Side-chain replacements in a nanobody directed at TusA

The target is the sulfurtransferase TusA from Hyphomicrobiales.

Target sequence: MTDETALDLDLSGLKCPLPVLRTAKALRGLPEGARLRVSCTDPMAAIDIPNLVRETGDRLDATERDGPLLRFTIRRGGAGPDPAG

Starting nanobody, numbered sequentially along the chain: QVQLVESGGGLVQTGDSLRLSCAASGRTSSIYAMGWFRQAPGKERELVAAISLIFDVPYYADFAKGRFTISRDNAKNMLYLRMSSLKPEDTAVYYCAALVKDYRGGRYYDWDYWGQGTQVTVSS

Backbone model:
């Protein structure tokens, strides 16, 4: 029995814009509070995925790098992004 | 707020090298990505290179790979673009841009802050 229940999405080998589009689709299908772990190899994902998470109002809980591999742990938030200021 | 000021543009010949600089000031601790764009007359602005400050990972457009190098100096809040083997088709205004945490006005496809640009002209 594991304590970790993150849904894993492996987008290795995919190029911009596919990693961000697939991540956005996966987040829309998850309930509030769920976790999504995304693996990517396109260096543009290092910019696109944090930008997506900022715009959707979800949380970027963790980032990891292992050579070309980038991993993001995202927490599904409530409805839509919060307005700033 | 973040202010970005580019420098280092100029007139060079085909095959030359040139280094562009971008000085960032203001709330620079909120920056999580920086990049270089260029716009040639009559063309849409296009991404040249970018770097994630989260992972310290660079990205390069296909035309830039092998010729251009993006780098940064965090202590000085500087972003650089070293361009080598320059060609006439690299002639453009080059812009520095940044993405920041908590920027409310941004849309997914827009970067949050932009410099005024620096002209690079490559003669044949």
């Amino acid at each position: 029995m594991t304590d970790e229940t993150a849904l894993d999405l492996d987008l290795s080998g995919l190029k911009c814009p596919l990693p961000v589009l697939r991540t956005a689709k996966a987040l829309r299908g998850l309930p509030e509070g769920a976790r999504l772990r995304v693996s990517c190899t396109d260096p543009m994902a290092a910019i696109d995925i944090p930008n997506l998470v900022r715009e959707t109002g979800d949380r970027l809980d963790a980032t990891e790098r292992d050579g070309p591999l980038l991993r993001f742990t995202i927490r599904r938030g409530g409805a839509g992004p919060d307005p700033a200021g | 707020q973040v202010q970005l000021v580019e420098s280092g543009g100029g007139l060079v010949q085909t095959g030359d090298s040139l280094r562009l600089s971008c000085a960032a000031s203001g709330r620079t601790s909120s920056i999580y990505a920086m990049g270089w764009f260029r716009q040639a007359p009559g063309k849409e602005r296009e991404l040249v290179a970018a770097i994630s400050l989260i992972f310290d990972v660079p990205y390069y457009a296909d035309f830039a790979k092998g010729r251009f190098t993006i780098s940064r100096d965090n202590a000085k809040n500087m972003l650089y673009l070293r361009m080598s083997s320059l060609k006439p088709e690299d002639t453009a205004v080059y812009y520095c841009a940044a993405l920041v945490k908590d920027y409310r006005g941004g849309r997914y496809y827009d970067w949050d802050y932009w410099g005024q640009g620096t002209q690079v002209t490559v003669s044949s």

All structures and binding outcomes here are computed predictions, untested by experiment.

The first trial puts leucine in place of Val57 in the binder's CDR2, with proline in place of Gly105 and asparagine in place of Gly106 in CDR3. Val57 rests against target Pro43 and Arg65, Gly105 has no steady partner, and Gly106 grazes target Glu55. Predicted binding is improved, and the variant becomes the current lead. Leu57 reaches on to target Leu70, Pro105 brushes target Arg54 and Glu55, and Asn106 makes no lasting contact. Binder Tyr103 gains a backbone hydrogen bond to Arg54. Fuller hydrophobic packing and a stiffer loop may both contribute.

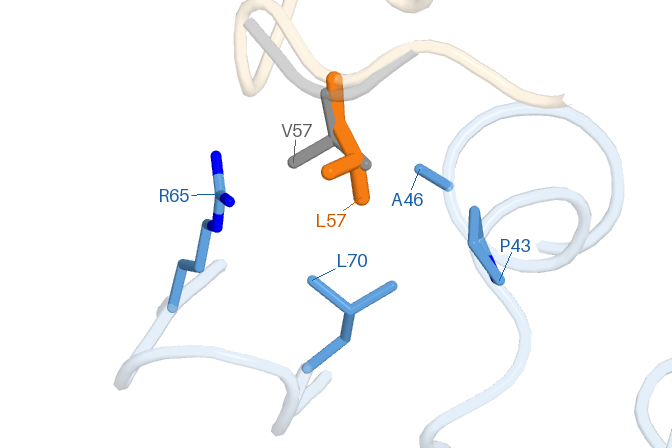
Leucine in place of Val57 beside target Pro43, Arg65 and Leu70, with the old side chain gray, the new one orange and the target's residues blue. Here and below, any dashes link polar atoms that lie close in one sampled model; the text follows the consensus of the predictions, so the two can differ.

The second trial places asparagine at Leu99 and lysine at Tyr103. Leu99 lightly touches target Ile47, Asn51 and Arg54, while Tyr103 bonds to Arg54 through its backbone. The modelled interaction gets much stronger, and both replacements are kept. Asn99 stays near Asn51 and Arg54, and Lys103 preserves the backbone bond. New hydrogen bonds join binder Tyr32 to Arg54 and binder Arg104 to the backbone of target Glu55, while binder Ala50 takes over from Ala33 against Ile47. Asparagine may suit its polar neighbours better than leucine, though its effect cannot be separated from the lysine's.

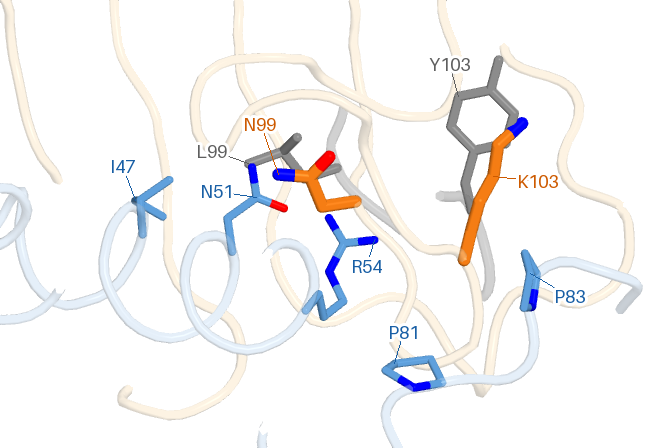
Asparagine in place of Leu99 and lysine in place of Tyr103, with target Ile47, Asn51 and Arg54.

Next comes phenylalanine in place of Ile51, a CDR2 residue in marginal contact with target Ile47. The variant scores above the current lead and succeeds it. Phe51 touches Ile47 just as faintly, so the contacts do not explain the gain.

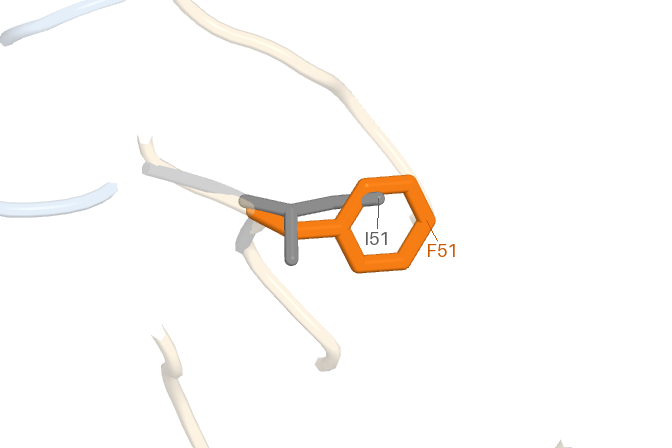
Phenylalanine in place of Ile51, with no target residue near enough to draw.

The fourth trial has tyrosine in place of both Phe55 and Leu57. Phe55 nestles among target Ala46, Thr63, Glu64, Arg65, Leu70 and Phe72, with a backbone hydrogen bond to Arg65, and Leu57 covers target Pro43, Arg65 and Leu70. This is a far poorer predicted binder, and it is set aside. Both tyrosines retain those partners, and Tyr55 even adds a hydrogen bond to the backbone of target Arg71. The contacts leave the loss unexplained, although burying a hydroxyl or crowding two large rings could be costly.

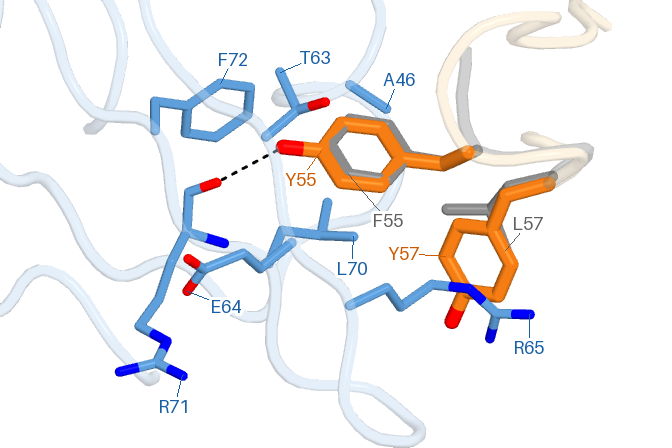
Tyrosine in place of Phe55 and Leu57, near target Ala46, Arg65, Leu70, Arg71 and Phe72.

Alanine in place of Tyr32 and serine in place of Phe55 make up the fifth trial. Tyr32, in CDR1, lies against target Pro50 and Arg54 and hydrogen-bonds to Asn51 and Arg54, while Phe55 occupies its site by target Leu70 and Phe72. Predicted binding is greatly reduced, and the current lead stands. The nanobody docks differently, with Ala32 at target Pro17 and Ser55 at target Asp48 and Asn51. Removing both rings probably takes away packing that holds the original orientation.

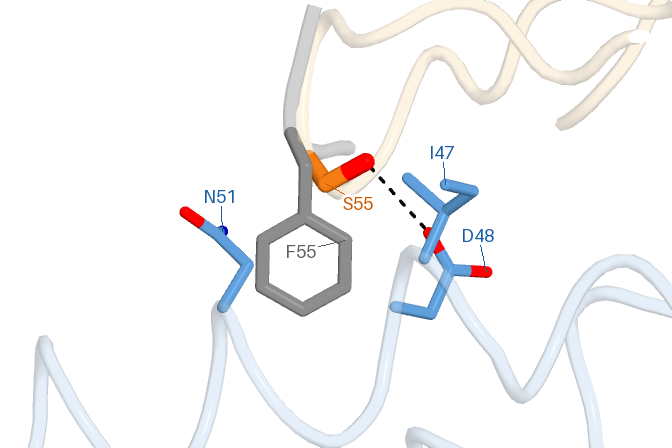
Serine in place of Phe55, with the binders superimposed beside target Ile47, Asp48 and Asn51.

The sixth trial tests serine in place of Tyr108. This CDR3 residue lies across target Val20, Asp48, Asn51 and Leu52 and makes backbone hydrogen bonds to Asn51 and Glu55. The replacement is expected to reduce affinity sharply and is dropped. Ser108 merely grazes Glu55, and new packing there by binder Tyr109 does not compensate. The ring appears both to cover a partly hydrophobic surface and to position the loop for its backbone bonds.

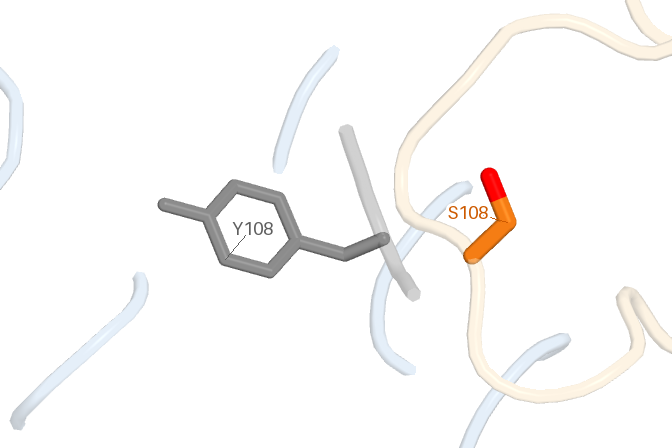
Serine in place of Tyr108, with the binders superimposed and no target residue drawn.

In the seventh trial, arginine stands in place of Pro105 and threonine in place of Asp112. In the current lead, Pro105 sits against target Arg54 and Glu55, and Asp112 forms a salt bridge with Arg54. The modelled interaction gets weaker, so neither is kept. Neither new residue holds a steady contact, and binder Tyr32 and Val100 lose their hydrogen bonds to Arg54, although binder Arg107 gains packing on Glu55. The thinner network around Arg54 is a likely cause.

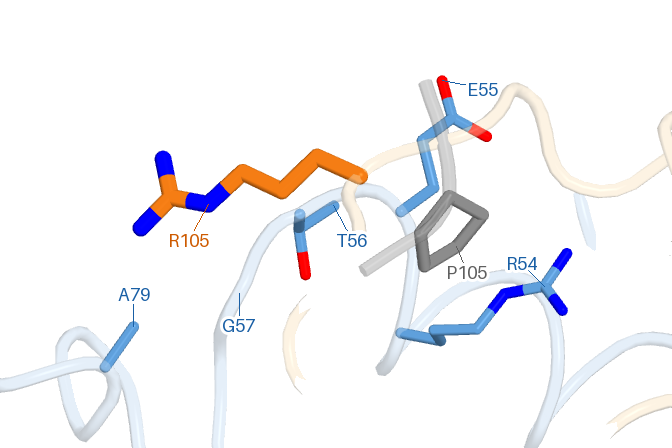
Arginine in place of Pro105, with the binders superimposed near target Arg54, Glu55 and Thr56.

The eighth trial combines lysine in place of Phe55, phenylalanine in place of Leu57 and aspartate in place of Asn99. Phe55 and Leu57 share target Arg65 and Leu70, and Asn99 now hydrogen-bonds to target Asn51. The variant scores far below the current lead and is discarded. No reliable binding arrangement emerges. A charge in the largely nonpolar site of Phe55 is a plausible difficulty, but any of the three could contribute.

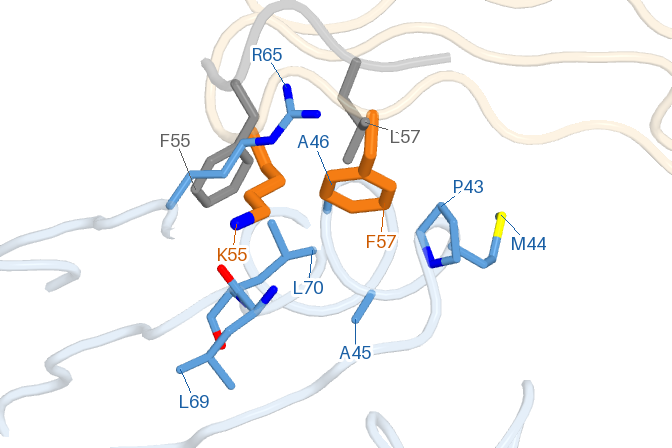
Lysine in place of Phe55 and phenylalanine in place of Leu57, overlaid on the current lead near target Pro43, Arg65 and Leu70.

The ninth trial puts leucine in place of Tyr32 and serine in place of Ala33. Tyr32 contacts target Pro50, Asn51 and Arg54, whereas Ala33 only skims target Ile47. The pair is expected to enhance affinity and enters the current lead. Leu32 scarcely reaches Arg54 and Ser33 still skims Ile47, but binder Asn99 now settles against Asn51 and hydrogen-bonds to Arg54. The tyrosine's hydrogen bonds seem dispensable, perhaps because Asn99 can serve the same target residues.

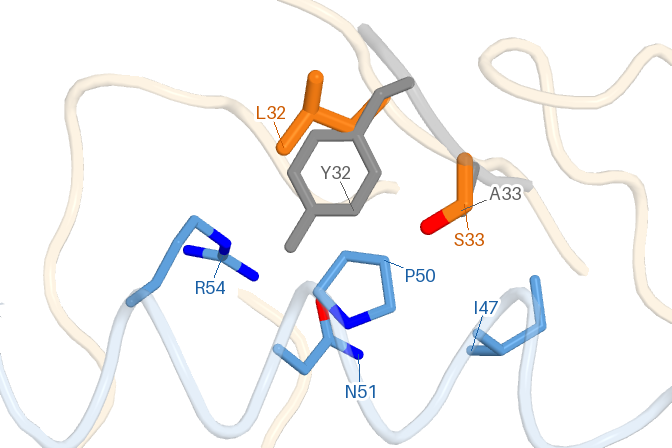
Leucine in place of Tyr32 and serine in place of Ala33, with target Ile47, Pro50, Asn51 and Arg54.

Methionine in place of Ser52 and isoleucine in place of Leu57 follow in the tenth trial. Ser52 abuts target Ala46, and Leu57 meets target Pro43, Arg65 and Leu70. Predicted binding is much reduced, leaving the current lead as it is. The variant cannot be placed on the target with confidence. Methionine may be too long for the space beside Ala46, or the branching of isoleucine may fit poorly.

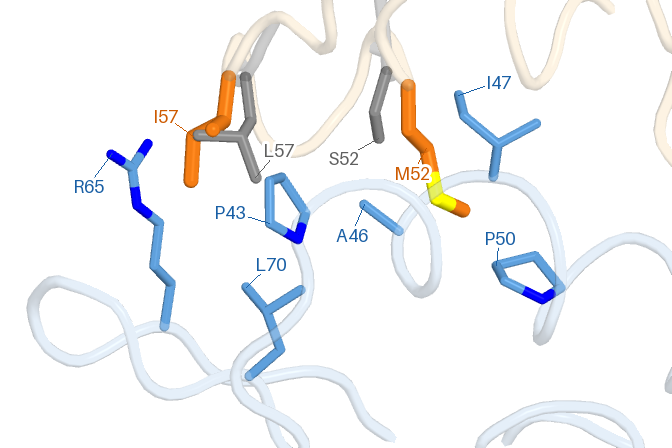
Methionine in place of Ser52 and isoleucine in place of Leu57, overlaid on the current lead near target Pro43, Ala46 and Arg65.

The eleventh trial has glutamine in place of Asn106, which brushes target Glu55. Predicted binding is essentially unchanged, and asparagine is retained. Gln106 makes the same faint contact, as might be expected of a similar amide at the margin of an interface. Binder Leu57 loses its packing on target Arg65, and binder Arg107 loses a salt bridge to Glu55, without evident cost.

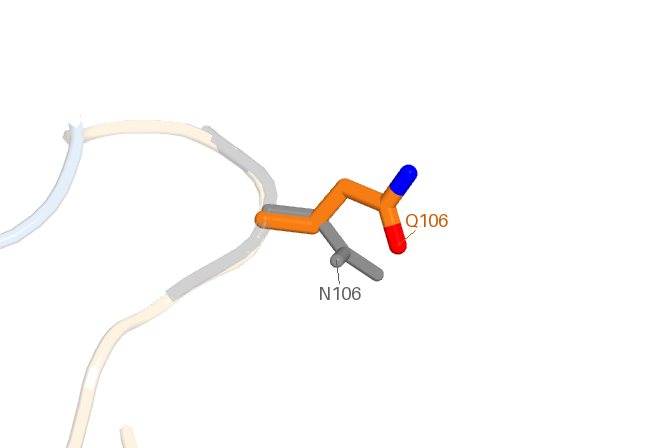
Glutamine in place of Asn106, with no target residue near enough to draw.

The twelfth trial pairs leucine in place of Phe55 with arginine in place of Pro105. The phenylalanine spans target Ala46 and the strands bearing Arg65 and Leu70, and the proline rests on target Arg54 and Glu55. The modelled interaction gets much weaker, and the pair is rejected. Leu55 keeps the backbone bond but no longer packs against Arg65 or Leu70. Arg105 contacts target Asn51, Arg54 and Glu55, bringing like charges together at Arg54, which loses its bond to binder Asn99. Binder Ile54 and Arg104 also lose packing. An underfilled site and charge repulsion could each be responsible.

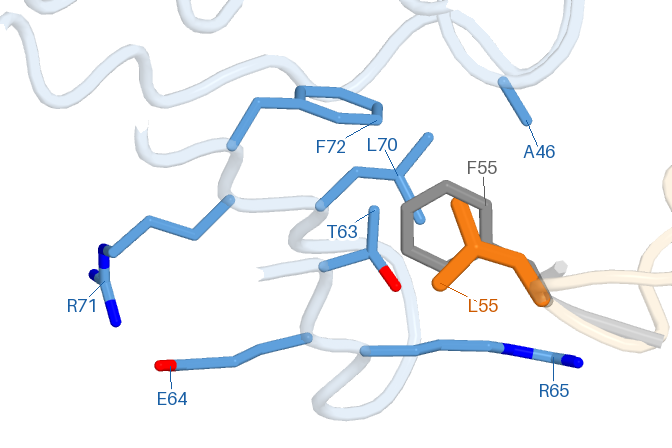
Leucine in place of Phe55, among target Ala46, Thr63, Arg65, Leu70 and Phe72.

The thirteenth trial introduces histidine in place of Leu32 and phenylalanine in place of Pro105. Leu32 hardly touches target Arg54, while Pro105 lies against both Arg54 and Glu55. The result is a much poorer predicted binder and is not carried forward. His32 meets target Ile47 and hydrogen-bonds to target Asn51, and binder Phe105 and Asn106 make backbone bonds to Glu55. Binder Ser33 replaces Ala50 against Ile47. However, binder Asn99 and Lys103 both lose their bonds to Arg54, suggesting that the new contacts displace more valuable ones.

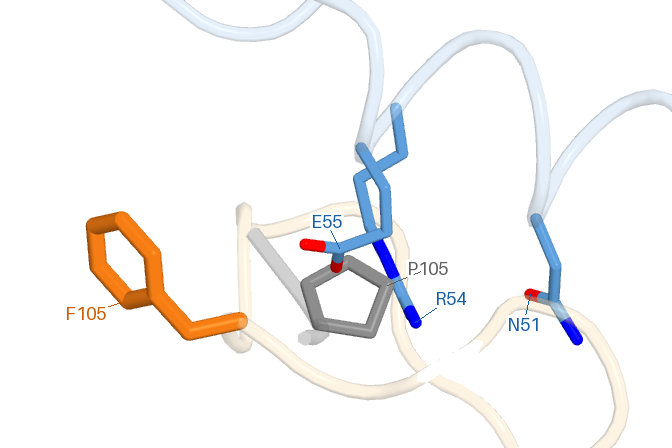
Phenylalanine in place of Pro105, beside target Asn51, Arg54 and Glu55.

Lysine in place of Leu57 is the sole replacement in the fourteenth trial. The leucine lies on target Pro43, Arg65 and Leu70. The variant scores far below the current lead, which is retained. Lys57 still reaches Pro43 and Arg65 but loses Leu70, and the salt bridge from binder Arg107 to target Glu55 disappears. Repulsion between the lysine and nearby Arg65, together with poorer hydrophobic packing, is the likely reason.

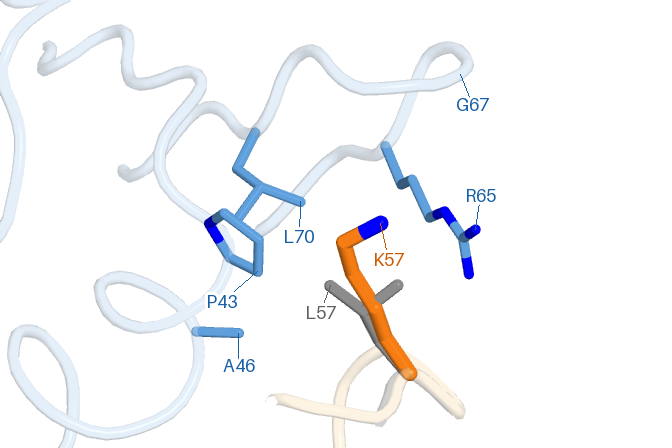
Lysine in place of Leu57, near target Pro43, Arg65 and Leu70.

The fifteenth trial puts tyrosine in place of Phe55, arginine in place of Asn99 and isoleucine in place of Val100. Phe55 fills the site by target Leu70 and Phe72, Asn99 engages target Asn51 and Arg54, and the Val100 backbone bonds to Arg54. Together the replacements are expected to reduce affinity greatly, and none is adopted. The model finds no dependable docking. The added hydroxyl or a positive charge beside Arg54 may be at fault, but neither is tested alone.

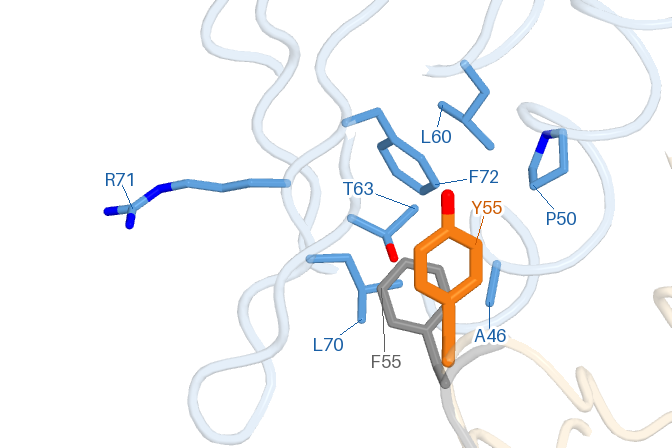
Tyrosine in place of Phe55, overlaid on the current lead near target Ala46, Thr63, Leu70 and Phe72.

The sixteenth trial has glutamine in place of Leu32, proline in place of Tyr59 and serine in place of Asp112. Leu32 grazes target Arg54, Tyr59 in CDR2 covers target Pro43 and Met44, and Asp112 pairs with the charge of Arg54. Predicted binding is severely reduced, and the current lead remains. The complex is too uncertain for new contacts to be assigned. Losing a ring and a salt bridge together could explain this, and proline may also distort the backbone.

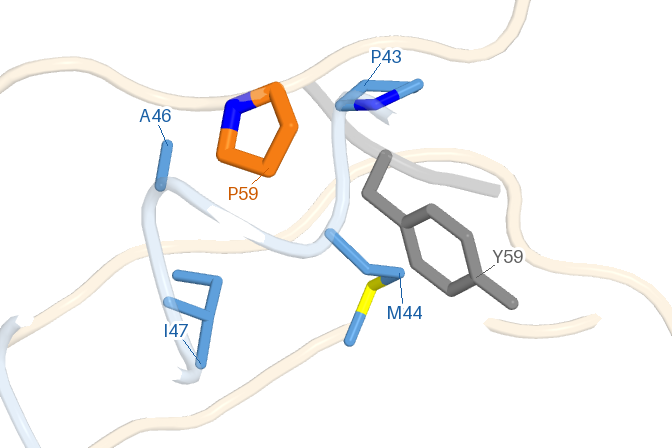
Proline in place of Tyr59, with target Pro43, Met44, Ala46 and Ile47.

The best design overall comes from the ninth trial. It carries Leu32, Ser33, Phe51, Leu57, Asn99, Lys103, Pro105 and Asn106, has a confidently modelled interface, and is a far better predicted binder than the starting nanobody.

Final sequence: QVQLVESGGGLVQTGDSLRLSCAASGRTSSILSMGWFRQAPGKERELVAAFSLIFDLPYYADFAKGRFTISRDNAKNMLYLRMSSLKPEDTAVYYCAANVKDKRPNRYYDWDYWGQGTQVTVSS

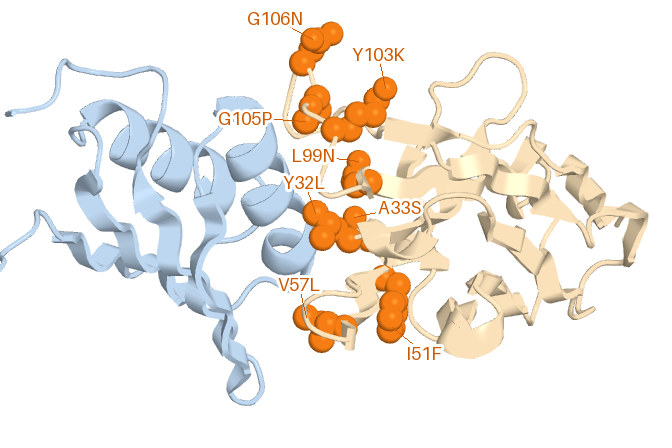
The whole final complex, with the target pale blue, the binder pale orange and the side chains that differ from the start as orange spheres.

Against TusA, the predictions favor closely fitted hydrophobic packing from CDR2. Binder Phe55 lies between a target helix and the adjoining strands, and every variant that replaces it scores far lower, though always with other replacements present. Beside it, position 57 is best served by an uncharged aliphatic side chain, leucine, that reaches target Leu70. The binder's small Ala50 and Ser52, with Leu47, Ile54, Tyr59 and Trp111, cover the target helix from Pro43 to Pro50.

From CDR3, the predictions favor the aromatic ring of Tyr108 and a polar network around target Asn51, Arg54 and Glu55. The binder meets Arg54 with an amide at 99, an acid at 112 and the backbone at 100 and 103, while its Arg104, Pro105 and Arg107 address Glu55. Position 32 need not be aromatic, and position 106 accepts either amide. The changes to avoid are positive charge close to target Arg65 and probably Arg54, a small side chain at binder position 108, possibly added bulk at 52 or 57, and new hydrogen bonds gained at the expense of the CDR3 bonds to Arg54.